Side-chain replacements in an antibody Fv against a Phytohabitans rumicis carrier protein

The target was a carrier domain-containing protein from Phytohabitans rumicis, possibly just one domain of it: MQMADDLRHAGWPAREDIIAILAEVGQRPPELVSERIDSLELARLVYEMEYRYDVHLDLTDERLVQMSTVGGAADVVRAARAAADG

The starting design was a 238-residue antibody Fv: VH: EVQLVESGPALVKPTQTLTLTCSFSGFSLSDSLTLHSWIRQPPGKALEWLALIYSTRTFKYITYSSSLKTRLTISKDTSKSQVVLTMTNMDPVDTATYYCARISLNKIVVKGGFDLWGRGTLVTVSS VL: QPVLTQPPSASGTPGQRVTISCSGSSSNIGGNYISWYQQVPGTAPKLLIYGDDERPSGVPDRFSGSKSATSASLAISGLQSEDEADYYCAAVDISIFFNAVFGGGTKLTVL

This is the structural model for those sequences.
């Protein structure tokens, strides 16, 4: 389980942090994680964000589509953290 | 073990709105690791997928069959352990057994199998 | 809605191998995961195969699945009388907009 200090870093999550979660839940090496996130991976990622880090996402349809890529997911989570902090 | 039980009216008149409730119980998995779905089967005919929901307090992921999207609403109330489907403007062709089912999101991602089904509830749409 | 075509019926004798086909297009077969369900009359469907060829716990290994670009097959080896049921394939699109389409079903008779 990721430690709470990952949440103290202003740039968290980066792409690599999303990839690490998806690799773990999909039981595959990080280099085999695709850039596209499927619907089941998305649901599991949201679960992991809430369970591990107490991050809660309020996604519009537009942000859901943005979550369909690793880079987009990282951006959406960072934006949600910034809004909550500020 | 997780159990799913459908409930709702056995008879609905044309044009009325159908409301179905899926009650889930058993605590082998967190409700947060489960996608819930509705699937129907007209008598003697094929299964037809209707809707799927995954939700938390603030996040909702909902999809509907494209042909029925304008008539369907799915919601989940975790505090009551229930998933609710409403279907508007019912017609005799909507007569079917309605099943709730799930896809489990345990620590291994499942590739889209509905691995647990309720027993189904027959809804007849008739004047 | 895309059609997955199954033969309406199939038959075999105890001990034999039976295959049930599920035909479609590359977009609804090749691009999606295929699952198979058994439905004994009067009961709910039961998952036999998911992810094209994976068996959930409790399903005997005499049930197997396979897929090509435009079709999928369920094979039942060592056919038994309790295998008499309806069998449905489903194409499951797990992209960001989830969708599932079922085949018309095959009634399997064990002679």
């Amino acid at each position: 389980m990721q430690m709470a200090d990952d949440l103290r870093h202003a740039g968290w999550p980066a792409r690599e942090d999303i990839i690490a979660i998806l690799a773990e839940v999909g039981q595959r090496p990080p280099e085999l994680v695709s850039e596209r996130i499927d619907s089941l991976e998305l649901a599991r990622l949201v679960y992991e964000m809430e369970y591990r880090y107490d991050v809660h996402l309020d996604l519009t349809d537009e942000r859901l589509v943005q979550m369909s890529t690793v880079g987009g997911a990282a951006d959406v989570v960072r934006a949600a953290r910034a809004a909550a902090d500020g | 073990e997780v159990q799913l039980v459908e409930s709702g009216p056995a008879l609905v008149k044309p044009t009325q709105t159908l409301t179905l409730t899926c009650s889930f119980s058993g605590f082998s998995l967190s409700d947060s690791l489960t996608l819930h779905s509705w699937i129907r089967q007209p008598p003697g005919k094929a299964l037809e997928w209707l809707a799927l929901i995954y939700s938390t307090r603030t996040f909702k992921y909902i999809t509907y069959s494209s042909s029925l999207k304008t008539r369907l609403t799915i919601s989940k109330d975790t505090s009551k352990s229930q998933v609710v489907l409403t279907m508007t403007n019912m017609d005799p062709v909507d007569t079917a057994t309605y099943y709730c089912a799930r896809i489990s999101l345990n620590k291994i991602v499942v590739k889209g199998g509905f691995d647990l089904w309720g027993r189904g509830t027959l809804v007849t749409v008739s004047s | 809605q895309p059609v997955l075509t199954q033969p309406p019926s199939a038959s075999g004798t105890p001990g034999q191998r039976v295959t049930i086909s599920c035909s479609g297009s590359s977009s609804n077969i090749g691009g999606n995961y295929i699952s198979w369900y058994q439905q004994v009359p009067g009961t709910a469907p039961k998952l036999l195969i998911y992810g094209d060829d994976e068996r959930p716990s409790g399903v005997p290994d005499r049930f197997s699945g396979s897929k090509s670009a435009t079709s999928a097959s369920l094979a039942i080896s060592g056919l038994q009388s309790e295998d008499e049921a309806d069998y449905y394939c489903a194409a499951v699109d797990i992209s960001i907009f989830f969708n599932a389409v079922f085949g018309g079903g095959t009634k399997l008779t064990v002679l």

Every structure and outcome here was computed, and none came from an assay. Numbering is sequential along each chain, with no antibody scheme applied, and binder residues are marked heavy or light.

In the starting model, heavy Leu33, Leu35, Tyr54 and Leu105 lay along the target helix carrying Leu40, Ala43, Arg44 and Tyr47. In CDR-H2, heavy Thr56 hydrogen-bonded to target Glu50, and heavy Phe59 rested on target Val46 and Leu59. CDR-L3 held target Ser39 through the backbones of light Ile94 and Ser95. Each mutant was made from, and compared with, the best design so far, called the parent.

1. Heavy Tyr54→Thr with heavy Val109→Ile: a worse predicted binder. In the parent, the tyrosine lay against target Ala43 and the valine against target Val25. The mutant could not be placed reliably, so its contacts were unknown. Losing the large ring was a plausible cost, but the two replacements could not be separated.

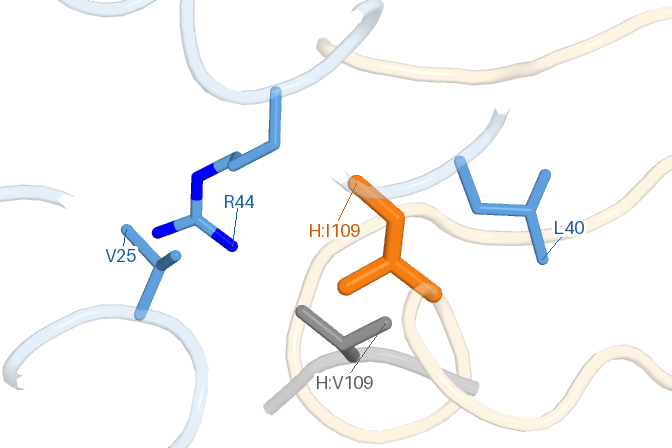
Heavy Val109→Ile, with the old side chain in gray, the new one in orange, and target Val25, Leu40 and Arg44 in blue. These views use one predicted model apiece and draw its polar contacts as dashes; the description keeps to bonds found in a majority of the models.

2. Once heavy Leu105→Val and light Phe97→Met were introduced, the Fv became a weaker binder in the model. The leucine had covered target Leu40 and Ala43 while its backbone bonded to target Arg44; the shorter valine kept only Leu40. The methionine lost the phenylalanine's contact with target Val65, so both replacements gave up hydrophobic packing.

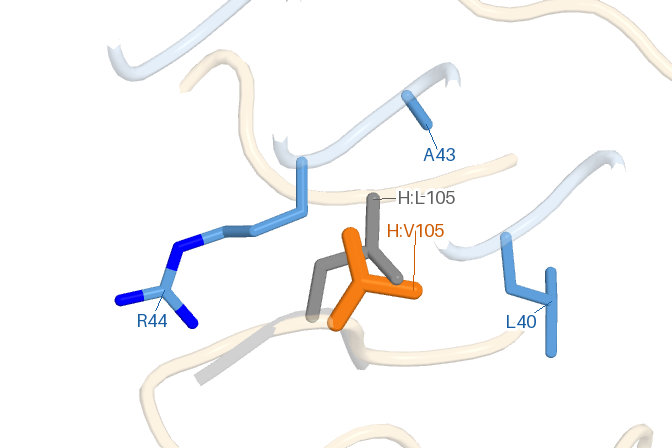
Heavy Leu105→Val beside target Leu40, Ala43 and Arg44.

3. Heavy Ser32→Trp with heavy Arg57→Gln appeared to impair predicted binding severely. The serine had sat against target Tyr47, and the arginine had only grazed target His56. No dependable structure emerged. An indole may have been too bulky for the serine's place, though that remained a guess.

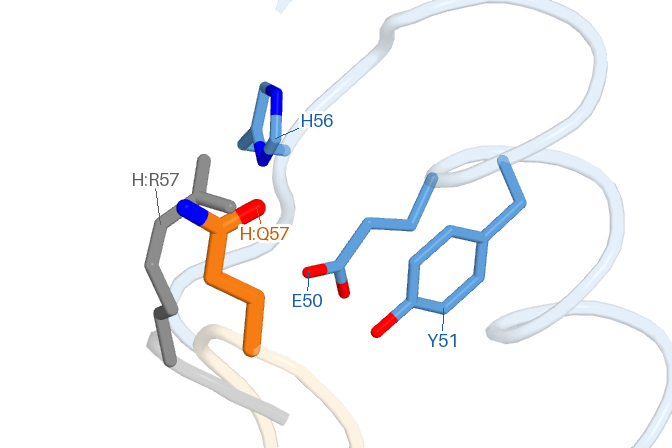
Heavy Arg57→Gln with target Glu50, Tyr51 and His56.

4. The computed affinity conferred by heavy Thr56→Lys and light Phe98→Asn trailed the parent's by a wide margin. The threonine had hydrogen-bonded to target Glu50, and the phenylalanine had brushed target Ser39. Lysine near glutamate looks attractive, but a long chain need not fit where a short hydroxyl does. The mutant's pose was too uncertain to check this.

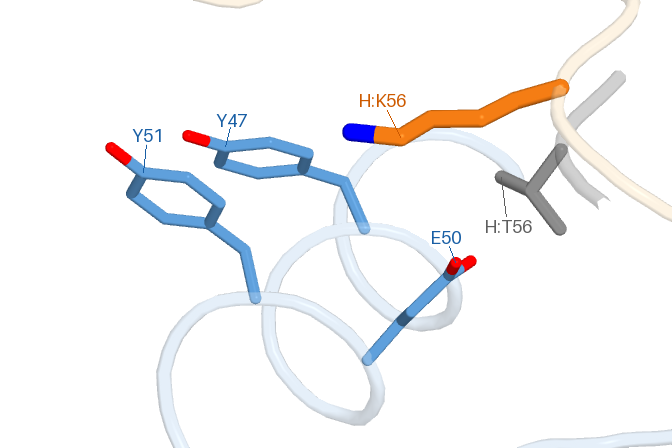
Heavy Thr56→Lys with target Tyr47, Glu50 and Tyr51.

5. Predicted affinity after heavy Thr58→Ser, Asn106→Glu and Ile108→Tyr: improved. Where the threonine had only skimmed the surface, serine hydrogen-bonded to target Glu50 and His56, perhaps because shedding a methyl group let the hydroxyl approach. The glutamate lost the asparagine's backbone bond to target Arg44, the tyrosine kept the contact with target Gln27, and light Ile94 lost a bond to target Ser39. Serine offered the clearest explanation but was not tested alone. All three replacements entered the new parent.

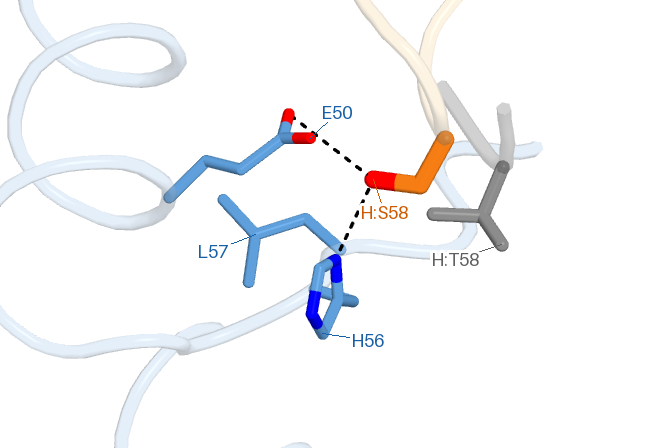
Heavy Thr58→Ser with target Glu50, His56 and Leu57.

6. Heavy Tyr54→Met and Tyr61→Phe on this target: probable impairment, by the prediction. Methionine still met target Ala43 but could not reproduce the tyrosine's hydrogen bond to its backbone. Phenylalanine lost target Leu64 and only grazed target Ser39. Heavy Leu35 also left target Leu40, and heavy Ser58 left target His56. Either missing hydroxyl could have mattered.

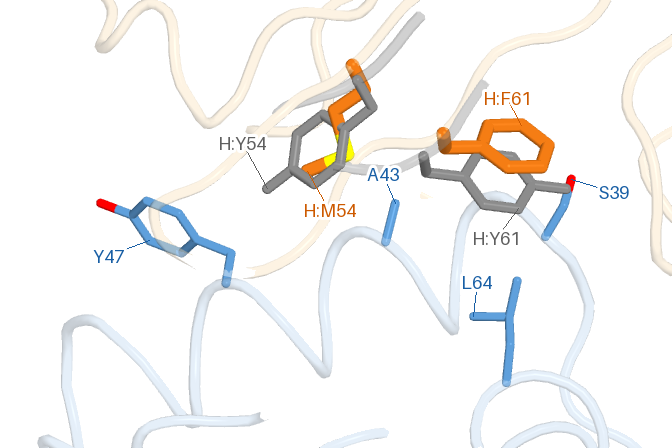
Heavy Tyr54→Met and Tyr61→Phe with target Ser39, Ala43, Tyr47 and Leu64.

7. Heavy Arg57→Asn: essentially no change in predicted binding. A salt bridge with target Glu50 dwindled to a glancing contact, while small packing changes occurred elsewhere. The bridge seemed dispensable, perhaps because neighbouring hydroxyls already served that glutamate. The parent kept its arginine.

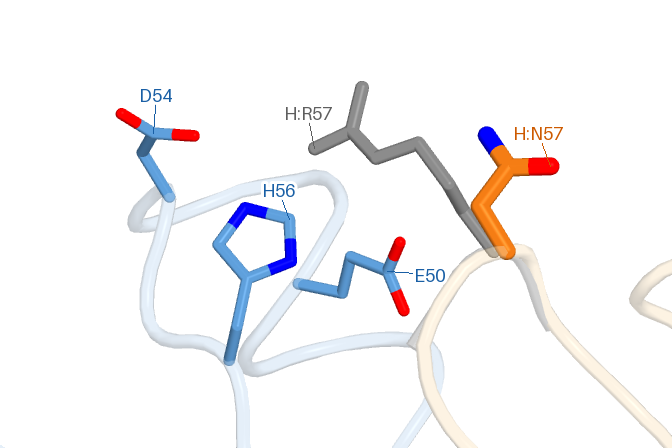
Heavy Arg57→Asn with target Glu50, Asp54 and His56.

8. With light Phe98→Arg in place, the Fv was predicted to bind more weakly. The ring had been marginally in touch with target Ser39 and Leu40, whereas arginine found no lasting partner. Light Ile96 also lost target Leu42 and Ser68, suggesting that the ring helped to hold CDR-L3 in shape.

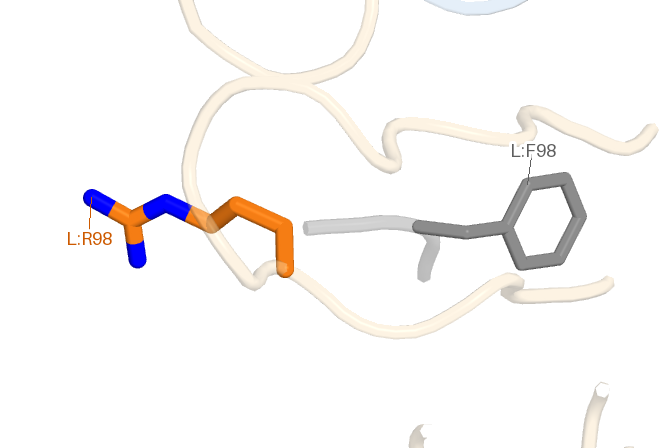
Light Phe98→Arg, with the parent laid onto the mutant's pose.

9. Heavy Val110→Thr with light Phe98→Tyr appeared to improve modelled binding. Neither new side chain held the target steadily, and the valine's contact with target Glu41 vanished. However, light Ile94 regained its bond to target Ser39 and light Phe97 reached target Asp61, although light Ile96 lost some packing. The benefit looked indirect and could not be assigned to either replacement. Both were carried forward.

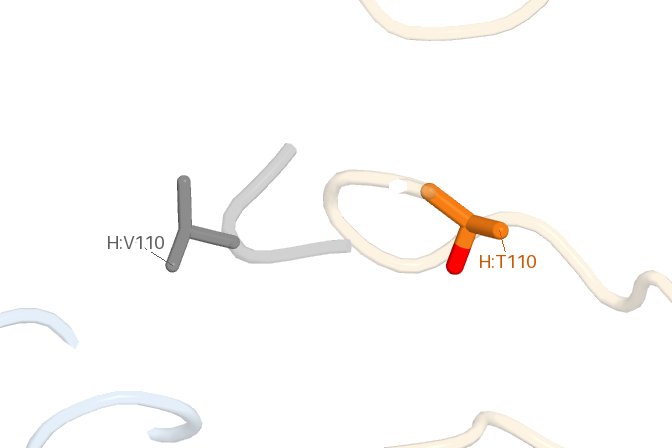
Heavy Val110→Thr, with the parent superimposed on the new pose.

10. The expected affinity with heavy Tyr54→Ser and Tyr108→His fell below the parent's. Serine hardly reached target Ala43, and histidine lost the contact its tyrosine had made with target Glu41. Heavy Leu35 again came away from target Leu40. New contacts with target Glu50 and Tyr51 evidently did not compensate.

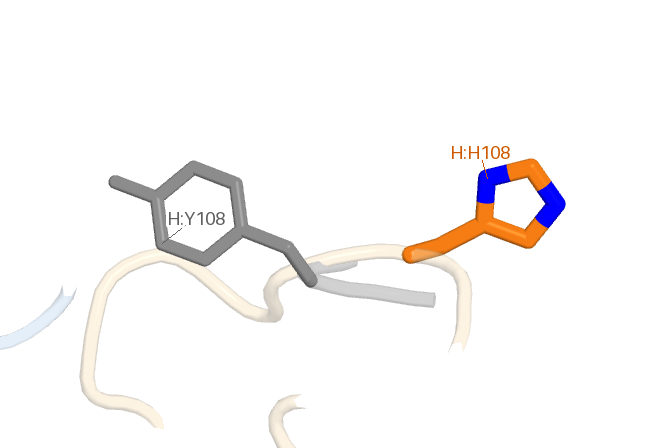
Heavy Tyr108→His, with the parent laid onto the mutant's pose.

11. Computed affinity after heavy Ser55→Thr: improved. Neither residue made a persistent target contact, but neighbouring heavy Arg57 gained a backbone hydrogen bond to target Glu50. Threonine's branched side chain may have steadied CDR-H2 in a useful shape. This mutant became the parent.

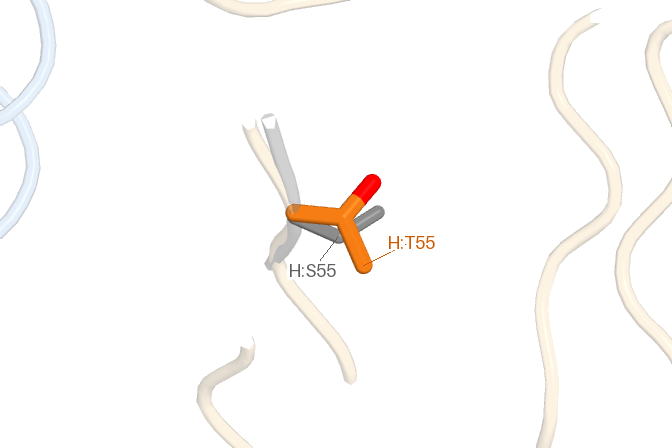
Heavy Ser55→Thr, with no target residue near enough to draw.

12. Heavy Tyr108→Asn and Lys111→Ser: probably a wash for predicted binding. In this parent the tyrosine only brushed target Val25, and asparagine made no stable contact. Lysine and serine alike grazed target Leu40, which heavy Ile103 now also met. Apparently there was little to lose at either position, and the parent stayed.

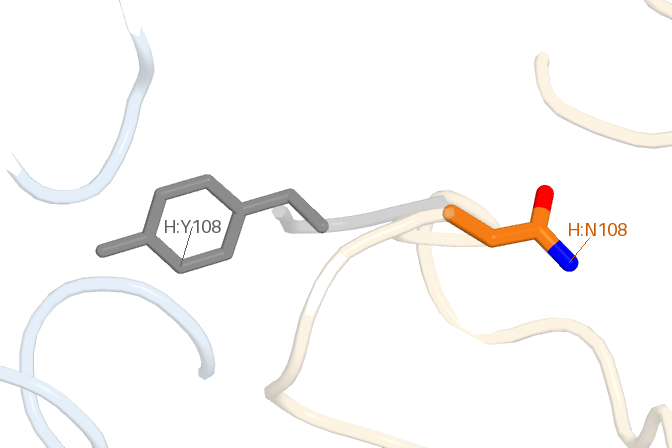
Heavy Tyr108→Asn, with the parent superimposed on the new pose.

13. Light Ile94→Tyr, Ser95→Tyr and Ile96→Leu: a far worse predicted binder. The backbone hydrogen bonds to target Ser39 disappeared, along with close packing against target Asp38 and Leu40. Light Tyr95 met target Ser68, but the leucine lost both that residue and target Val65, and the Fv shifted. Adjacent bulky rings probably kept the loop's backbone from seating.

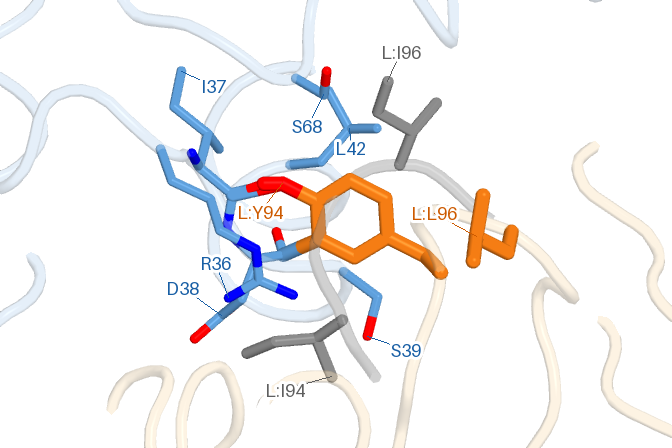
Light Ile94→Tyr and Ile96→Leu near target Arg36, Asp38, Ser39 and Ser68, with the parent laid onto the new pose.

14. Once heavy Phe59→Met was introduced, the Fv became a weaker binder in the calculation. Methionine kept target Val46 and Leu59 but missed Leu64, and heavy Ser58 lost its bond to target His56. A thin, flexible chain seemed to cover this hydrophobic patch less well than a broad ring.

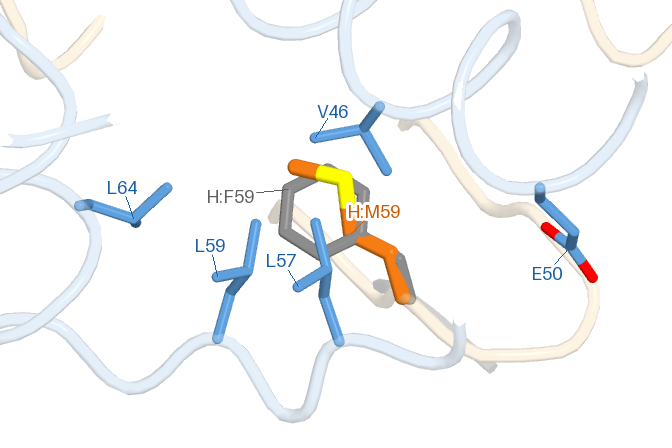
Heavy Phe59→Met with target Val46, Leu59 and Leu64.

15. Heavy Ser32→His with light Ile96→Val and Phe97→Arg appeared to impair computed binding. Histidine kept target Tyr47 and added a hydrogen bond to target Tyr51. However, valine lost target Val65 and Ser68, while arginine lost Val65 and formed no salt bridge with target Asp61. Heavy Ser58 also lost hydrogen bonds. These losses likely outweighed any gain.

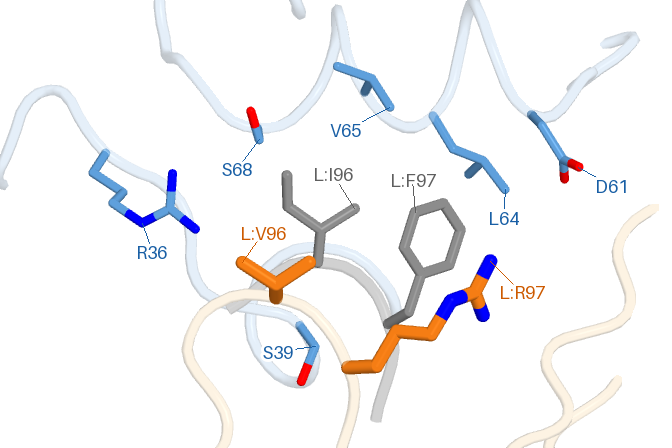
Light Ile96→Val and Phe97→Arg with target Ser39, Asp61, Val65 and Ser68.

16. The predicted affinity conferred by heavy Phe59→Trp and Lys107→Asn exceeded the parent's. Tryptophan retained target Val46, Leu59 and Leu64, added Asp58, and hydrogen-bonded to the Leu59 backbone, as an indole NH can. Asparagine gave up the lysine's faint contacts with target Val25, Gln27 and Arg44, and light Phe97 moved from target Val65 to Leu64. The contacts pointed to tryptophan, though it was not tested alone. Both replacements were kept.

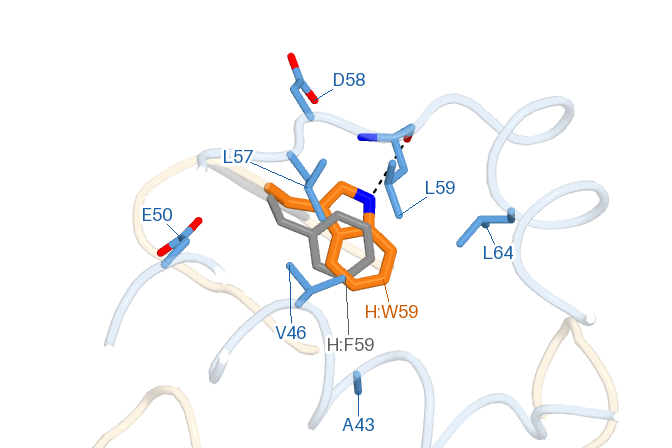
Heavy Phe59→Trp with target Val46, Asp58, Leu59 and Leu64.

That mutant was the best overall, with a confidently modelled interface and far better predicted binding than the start. It carried heavy Ser55→Thr, Thr58→Ser, Phe59→Trp, Asn106→Glu, Lys107→Asn, Ile108→Tyr and Val110→Thr, plus light Phe98→Tyr.

Its sequence was: VH: EVQLVESGPALVKPTQTLTLTCSFSGFSLSDSLTLHSWIRQPPGKALEWLALIYTTRSWKYITYSSSLKTRLTISKDTSKSQVVLTMTNMDPVDTATYYCARISLENYVTKGGFDLWGRGTLVTVSS VL: QPVLTQPPSASGTPGQRVTISCSGSSSNIGGNYISWYQQVPGTAPKLLIYGDDERPSGVPDRFSGSKSATSASLAISGLQSEDEADYYCAAVDISIFYNAVFGGGTKLTVL

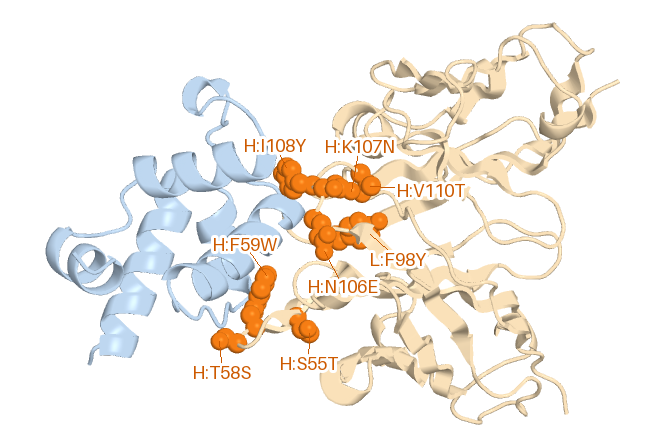
The final complex, with the target in pale blue, the binder in pale orange and the replaced side chains as orange spheres.

For this target, the predictions favored a large aromatic at heavy 59, over target Val46, Leu59 and Leu64. Beside it they favored small hydroxyl residues at heavy 56 and 58, facing target Glu50 and His56, with threonine in support at heavy 55. Along the target helix, the better designs kept heavy Ser32, Tyr54 and Leu105, although these were only varied in combinations.

On the light chain, the predictions favored Ile94 and Ser95 with their backbones against target Ser39, hydrophobic Ile96 and Phe97, and an aromatic at 98. The side chains at heavy 57, 108 and 111 looked more tolerant. The things to avoid, by these models, were crowding CDR-L3 near target Ser39, trimming well-packed hydrophobic residues, and adding positive charge at heavy 56 or light 97 and 98.